A protein surface that mixes exposed hydrocarbon with charged groups poses a double problem: a binder must cover the nonpolar atoms while leaving the charges either water or a partner. One such surface, formed by helices and adjoining loops, lies on the double-stranded RNA-binding (DRBM) domain of ribonuclease 3 from Roseburia hominis, the target of the nanobody examined here. Nothing was measured experimentally; all structures and effects on binding were predicted by computation.

Target sequence: DSIGQLEILARRGYFSIPQYDFKETHDEDGNPVWNCKCSIKEKDTVTNGRSSSKKDAKKQAAYDMLTFVLE

Starting nanobody: EVQLVESGGGVVQPGGSLRLSCAASGFPIIIYTSYWYRQAAGIERELIASITFSGRTEYVDSVKGRFTISRDNSENTMYLQMNSLRAEDTGLYYCTARLRVLDVPPPDDNEYWGQGTLVTVSS

Co-folded model of the target and the binder:
């Protein structure tokens, strides 16, 4: 998955290990909504994922970061 | 350990179709930008199609609308669907995969090539 793929590239030395910061909010029905920011020390770009699942929010942020570093 | 193998080439009449495959082993093709090139006799090798990590595709004008690049991540394989083939499409078709990481110089082993598969379009 995107989290693992990004970590593999970091461990190969292309950039630092990605860091993930989470913030919980709630939707209009009171359900938790997770926001995850992905950052890499050497990069100015911070990506964000948003999902009812913490893991899926992380996957989305990682996918967008992969797109940024590979394209 | 790392290998790209093309298949699916053959002889076809004008207007026909072929589907080329590019099977990758030893690395996950999805994180590489993947390309199809072709080379006709006496002509420089030509880039004809590409697909990026996010699935964004580009084509040279001469094949646009007729050829479709795709991939199947579960099979670790990239494809080229060729429709409405013409005599000028005859040539040796190569797949290649290149890893490019933003702001990092490409290492010597960042690019892999297959051996090619022959496509002949003739009446």
């Amino acid at each position: 998955d995107s989290i693992g793929q990004l970590e593999i590239l970091a461990r190969r030395g292309y950039f630092s290990i990605p860091q993930y910061d989470f913030k919980e909010t709630h939707d209009e029905d009171g359900n938790p909504v997770w926001n995850c920011k992905c950052s890499i020390k050497e990069k100015d770009t911070v990506t964000n994922g948003r999902s009812s699942s913490k893991k899926d929010a992380k996957k989305q942020a990682a996918y967008d970061m992969l797109t940024f570093v590979l394209e | 350990e790392v290998q790209l193998v093309e298949s699916g080439g053959g002889v076809v009449q004008p207007g026909g179709s072929l589907r080329l495959s590019c099977a990758a082993s030893g690395f996950p093709i999805i994180i590489y930008t993947s390309y199809w090139y072709r080379q006709a006799a006496g002509i420089e090798r030509e880039l004809i199609a590409s697909i990026t990590f996010s699935g964004r595709t580009e084509y040279v004008d001469s094949v646009k609308g007729r050829f479709t690049i795709s991939r199947d991540n579960s099979e670790n394989t990239m494809y080229l669907q060729m429709n409405s083939l013409r005599a000028e499409d005859t040539g040796l078709y190569y797949c290649t995969a290149r890893l490019r990481v933003l702001d990092v110089p490409p290492p010597d082993d960042n690019e892999y090539w297959g051996q090619g598969t022959l496509v002949t379009v003739s009446s």

Residues were numbered sequentially along each chain, without an antibody numbering scheme. All edits were made in the nanobody, and each variant was compared with the reference, the best design up to that point.

Changing leucine 99 to lysine, in the CDR3 loop, was predicted to weaken binding greatly. Leu99 had rested against target Tyr14, and the variant could not be placed reliably. A charged amine was probably costly to bury at this nonpolar contact.

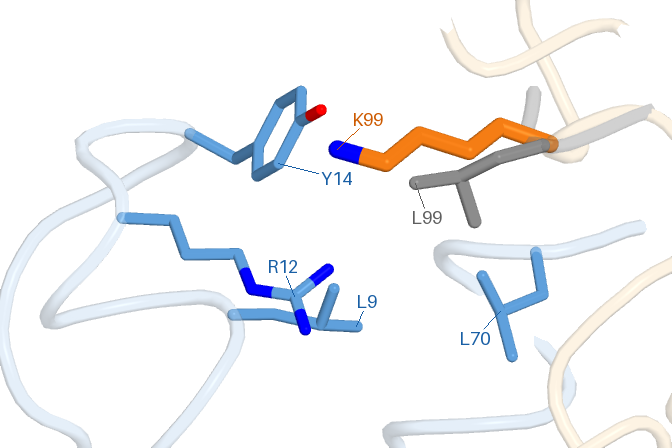
Leucine 99 (gray) to lysine (orange) is overlaid on the reference pose, with target Leu9, Arg12, Tyr14 and Leu70 in blue. Throughout, dashed lines are the polar contacts of just the one model drawn; a bond that most other predictions lack is treated as absent in the text.

The edit of arginine 100 to aspartate, also in CDR3, came out far behind in the prediction. Arg100 had only grazed target Val69 and Leu70, so its contacts did not explain why the variant lacked a credible binding mode.

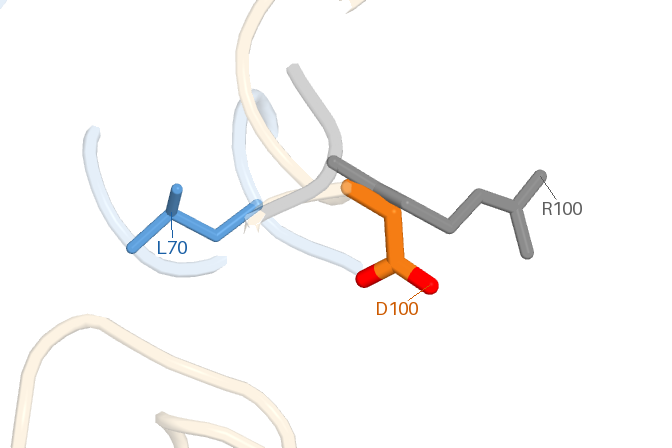
Arginine 100 to aspartate is overlaid on the reference pose near target Leu70.

Together, phenylalanine 53 to serine in CDR2 and leucine 102 to tryptophan in CDR3 were expected to hurt severely. Phe53 had lain against target Tyr63, Leu66, Thr67 and Leu70, its backbone hydrogen-bonded to Glu71. Leu102 had covered target Phe68 and Val69 and made backbone hydrogen bonds to Lys43 and Val69. No dependable complex emerged, perhaps through lost aromatic packing, added bulk or both.

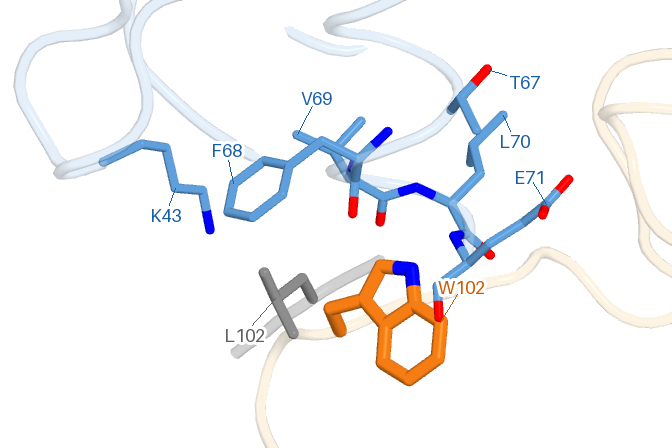
Leucine 102 to tryptophan is overlaid on the reference pose beside target Lys43, Phe68 and Val69.

A CDR2 variant combining serine 54 to glycine with arginine 56 to threonine came out behind in the prediction. Both original residues had held target Glu71, Ser54 by hydrogen bonds and Arg56 by a salt bridge. The variant's placement was uncertain, plausibly because that glutamate had lost partners.

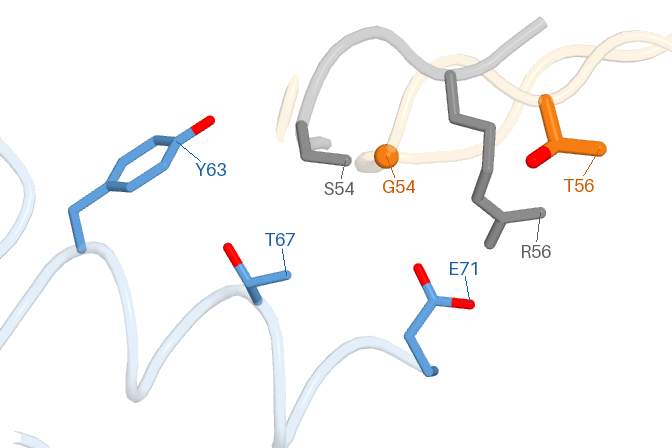
Serine 54 to glycine and arginine 56 to threonine appear with target Tyr63, Thr67 and Glu71.

Pairing leucine 99 to lysine with leucine 102 to isoleucine was predicted to weaken binding sharply. Neither the contact of position 99 with target Tyr14 nor those of position 102 around target Val69 could be modelled with confidence. Lys99 alone had done likewise, so little could be inferred about isoleucine.

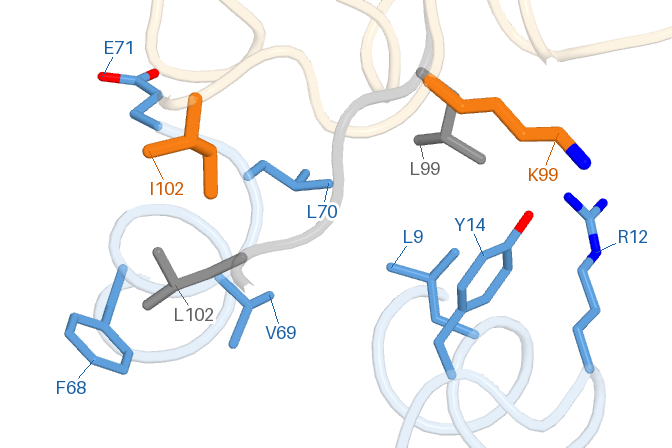
Leucine 99 to lysine and leucine 102 to isoleucine are overlaid on the reference pose near target Tyr14, Phe68 and Val69.

With tyrosine 32 to arginine in CDR1 and valine 101 to leucine in CDR3, the design fell far behind in the prediction. Tyr32 had brushed target Arg12, while Val101 had sat against target Tyr14 and Phe15. Repulsion between arginines or crowding by the longer leucine might explain why the variant found no clear orientation.

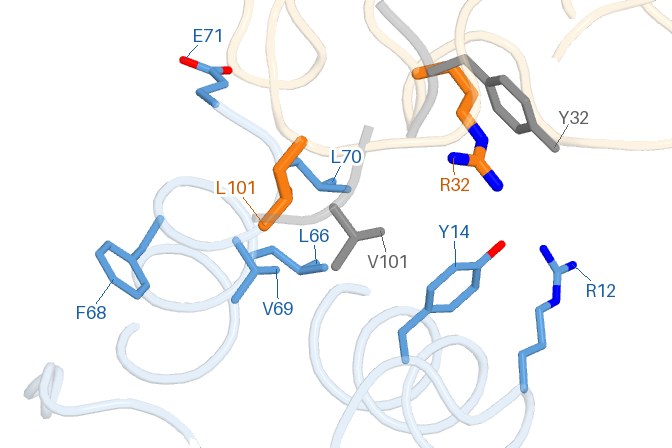
Tyrosine 32 to arginine and valine 101 to leucine are overlaid on the reference pose near target Arg12, Tyr14 and Val69.

Converting isoleucine 31 to asparagine in CDR1 was expected to hurt greatly. Ile31 had leaned on target Gln5 and Leu70, and the variant gave no trustworthy complex. Because the two side chains are broadly similar in size, the loss of nonpolar surface was a likely cause.

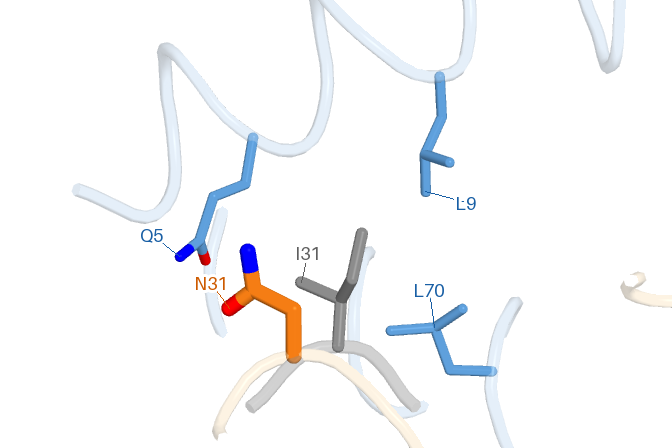
Isoleucine 31 to asparagine is overlaid on the reference pose among target Gln5, Leu9 and Leu70.

The CDR3 edits leucine 102 to glycine and proline 107 to serine left predicted binding about level and were not kept. Gly102 gave up leucine's packing and backbone hydrogen bonds, merely skimming target Val69, and Ser107 lost a faint contact with target Tyr14. Nanobody Leu99 gained packing against target Leu9, which may have compensated.

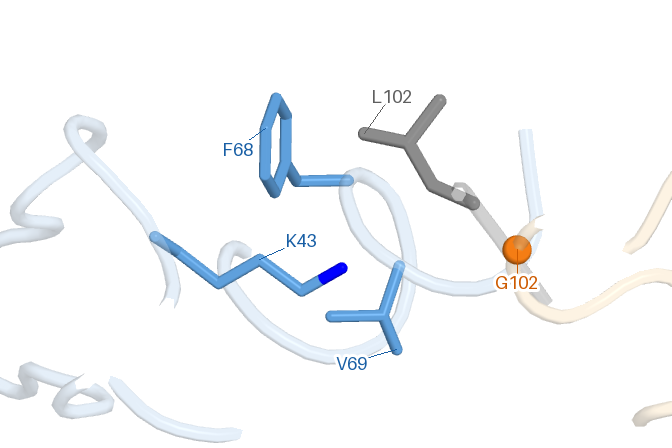
Leucine 102 to glycine appears with target Lys43, Phe68 and Val69.

Isoleucine 30 to arginine in CDR1, made alongside arginine 56 to asparagine, was predicted to weaken binding markedly. Ile30 had scarcely reached target Gln5, whereas Arg56 had paired with target Glu71. The variant had no well-defined pose, and removal of the salt bridge could not be separated from the new charge in CDR1.

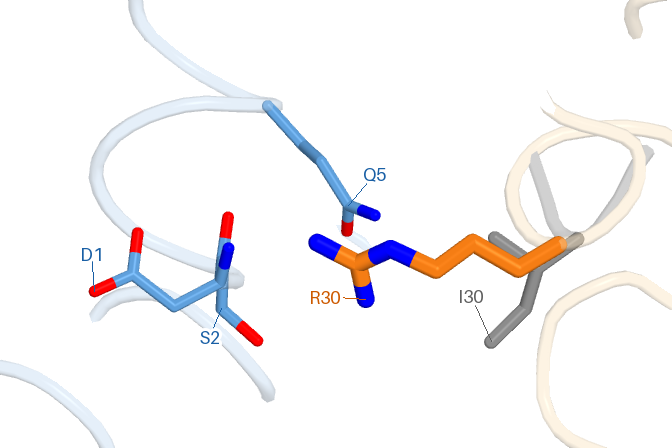
Isoleucine 30 to arginine is overlaid on the reference pose near target Asp1, Ser2 and Gln5.

Leucine 102 to arginine, made alongside aspartate 108 to arginine in CDR3, was predicted to strengthen binding, and this variant became the reference. Arg102 preserved the packing on target Phe68 and Val69 and the backbone bonds to Lys43 and Val69, while adding a hydrogen bond to the Phe68 backbone. Its aliphatic stem apparently stood in for leucine, leaving a polar tip free to bond. Position 108 made no lasting contact before or after, although its charge reversal may have contributed.

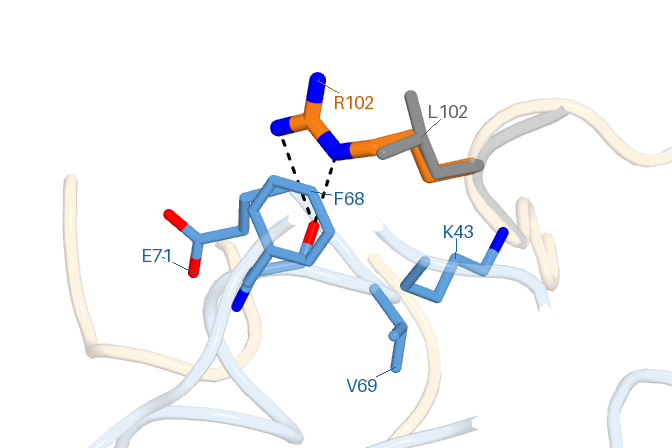
Leucine 102 to arginine appears with target Lys43, Phe68, Val69 and Glu71.

A variant carrying threonine 52 to valine in CDR2 and proline 107 to serine came out ahead in the prediction, and both edits were retained. Val52 still lay against target Glu71, without threonine's hydrogen bond. Ser107 gave up the packing that proline now made on target Tyr14, and nanobody Asn110 gained a hydrogen bond to that tyrosine. Removing proline may have let the loop resettle, but neither edit was tested alone.

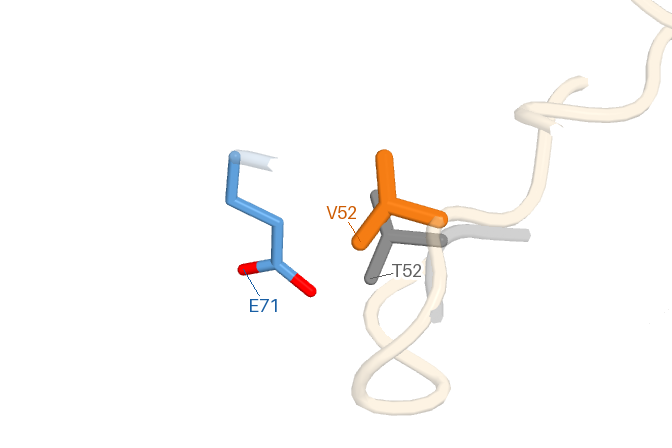
Threonine 52 to valine appears beside target Glu71.

Changing asparagine 110 to glutamate in CDR3 was expected to help, and it entered the reference. Glu110 maintained the hydrogen bond to target Tyr14 and added a salt bridge with target Arg12, which a neutral amide cannot form. Nanobody Arg108 also came into contact, bonding to the backbone of target Arg12 and engaging Tyr14 through packing and its own backbone. The new charge pair seemed to draw this stretch of loop onto the target.

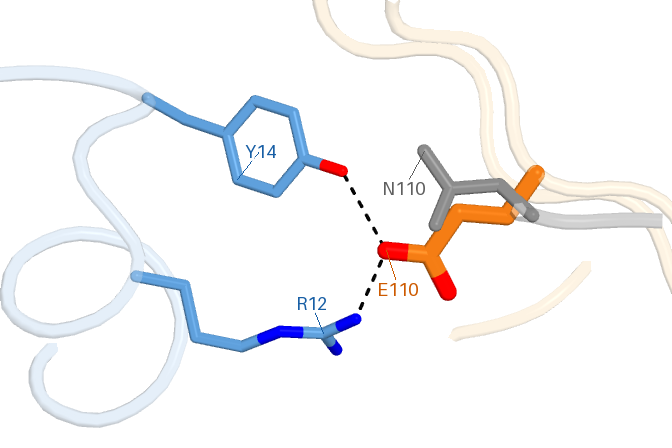
Asparagine 110 to glutamate appears with target Arg12 and Tyr14.

In CDR3, arginine 102 to methionine with valine 104 to asparagine came out far behind in the prediction. The nanobody shifted on the domain. Met102 lay on target Thr45 and Phe68 without the former hydrogen bonds, and position 104 exchanged packing on target Tyr14 for a backbone bond to Asp64. Nanobody Arg56 also lost its salt bridge to target Glu71, so the disturbance reached well beyond the edited loop.

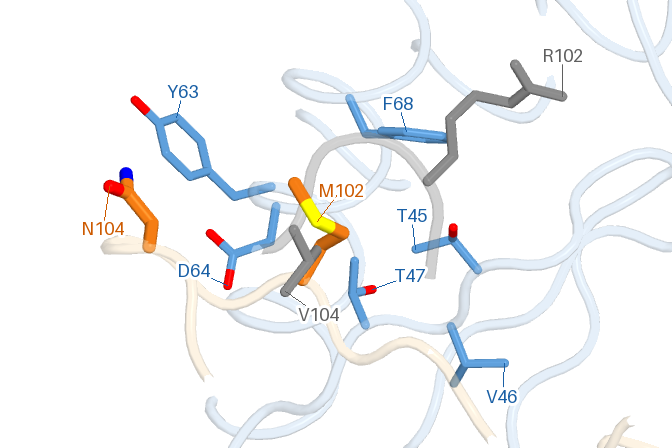
Arginine 102 to methionine and valine 104 to asparagine appear near target Thr45, Asp64 and Phe68, with the reference nanobody overlaid on the new pose.

Combining serine 54 to leucine with leucine 99 to tryptophan was expected to hurt badly. The first edit removed a hydroxyl that had bonded to target Glu71, and the second put a large ring where leucine had met target Tyr14. Either could account for the absence of a convincing bound arrangement.

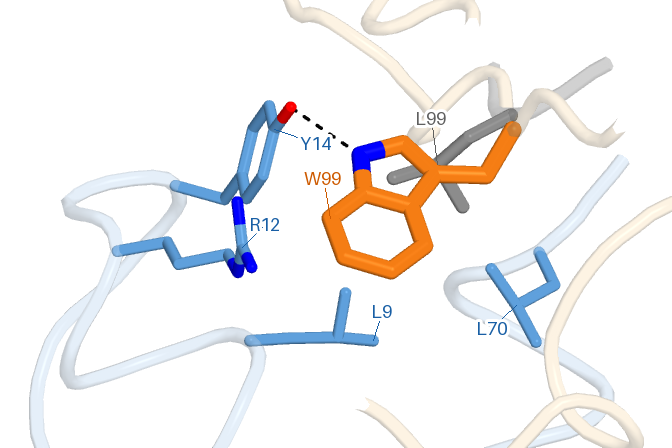
Leucine 99 to tryptophan appears among target Leu9, Arg12, Tyr14 and Leu70.

Valine 101 to tryptophan, together with arginine 108 to valine, was predicted to weaken binding greatly. Trp101 kept valine's contacts with target Tyr14 and Phe15 and extended to Leu9, Val69 and Leu70, while nanobody Arg102 gained packing on target Glu71. However, Val108 lost arginine's hold on target Arg12 and Tyr14, nanobody Val104 left that tyrosine, and nanobody Arg102 and Asp103 released target Lys43. The indole may have wedged the loop away, gaining local packing at its neighbours' expense.

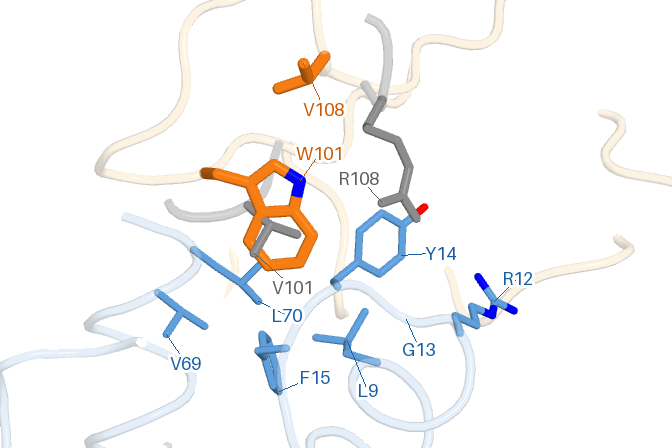
Valine 101 to tryptophan and arginine 108 to valine appear with target Leu9, Arg12, Tyr14, Phe15, Val69 and Leu70.

The edit of arginine 100 to valine made little difference to predicted binding and was not carried forward. Like arginine, valine only lightly touched target Val69 and Leu70, although nanobody Arg56 lost its salt bridge with target Glu71. Positive charge at position 100 thus seemed dispensable, suggesting that the earlier penalty arose from aspartate itself.

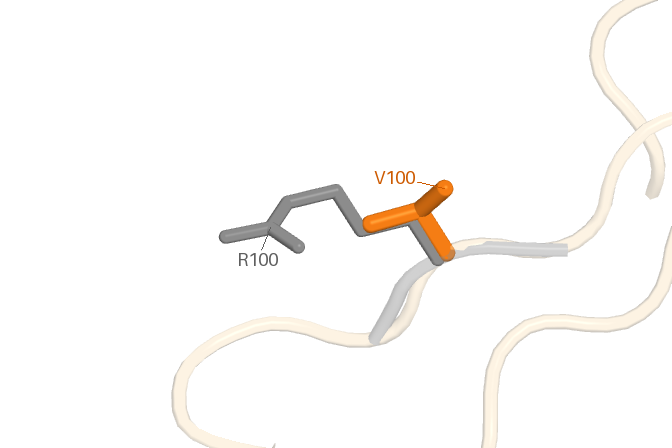
Arginine 100 to valine is shown with no target residue close enough to draw.

When phenylalanine 53 to serine accompanied arginine 108 to tryptophan, the variant came out behind in the prediction. Ser53 left the patch of target Tyr63, Leu66, Thr67 and Leu70 and hydrogen-bonded to Gln5, which nanobody Ile30 also engaged. Nanobody Ile31 traded target Leu70 for Ile8, and nanobody Ser54 lost its backbone bond to target Glu71. Trp108 still covered target Tyr14 but lacked arginine's hydrogen bonds. The new contacts apparently did not repay these losses.

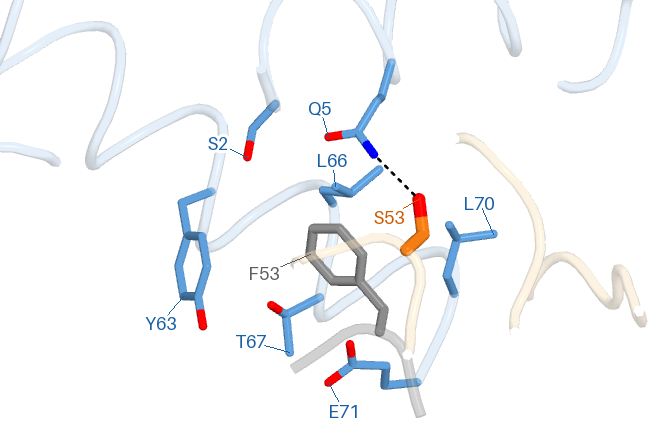
Phenylalanine 53 to serine appears with target Gln5, Tyr63, Leu66, Thr67 and Leu70.

Phenylalanine 53 to serine with arginine 102 to phenylalanine was expected to hurt severely. The edits removed both the ring that had covered the target helix around Leu66 and the side chain that had bonded to the backbone of target Phe68, and no reliable complex was obtained. Every variant containing Ser53 had fallen behind, which implicated the lost ring without isolating it.

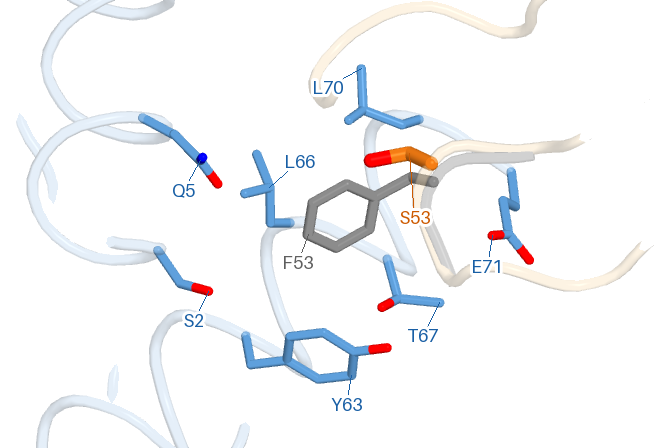
Phenylalanine 53 to serine is overlaid on the reference pose near target Tyr63, Leu66, Thr67 and Leu70.

The best design therefore carried threonine 52 to valine, leucine 102 to arginine, proline 107 to serine, aspartate 108 to arginine and asparagine 110 to glutamate. It came out far ahead of the starting nanobody in the prediction, with an interface modelled at moderate confidence.

Final nanobody: EVQLVESGGGVVQPGGSLRLSCAASGFPIIIYTSYWYRQAAGIERELIASIVFSGRTEYVDSVKGRFTISRDNSENTMYLQMNSLRAEDTGLYYCTARLRVRDVPPSRDEEYWGQGTLVTVSS

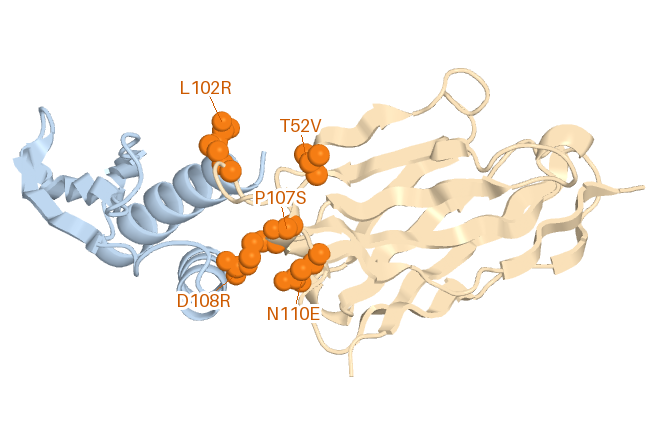
The final complex is shown with the target in pale blue, the nanobody in pale orange and the side chains that differ from the start as orange spheres.

Against this target, the predictions favored closely fitted nonpolar side chains supported by complementary polar ones. The nonpolar contacts called for an aliphatic residue at nanobody position 31 against target Leu9 and Leu70, an aromatic ring at 53 over the target helix from Tyr63 to Leu70, and modest aliphatic residues at 99, 101 and 104 around target Tyr14. Among the polar contacts, nanobody Ser54 and Arg56 met target Glu71, while carboxylates at 103 and 110 paired with target Lys43 and Arg12, respectively; only the gain from Glu110 was shown by a single edit. Arginines at 102 and 108 suited the modelled surface by combining packing with hydrogen bonds to the target backbone, although glycine at 102 had been tolerated in one combination.

The predictions argued most directly against asparagine at 31, lysine at 99 and aspartate at 100. On the less certain evidence of paired edits, they also disfavored shrinking Phe53, enlarging Leu99 or Val101, placing an aromatic ring at 102, and stripping away the polar groups at 54, 56, 102 and 108. Additional contacts brought no predicted advantage when they displaced this wider network.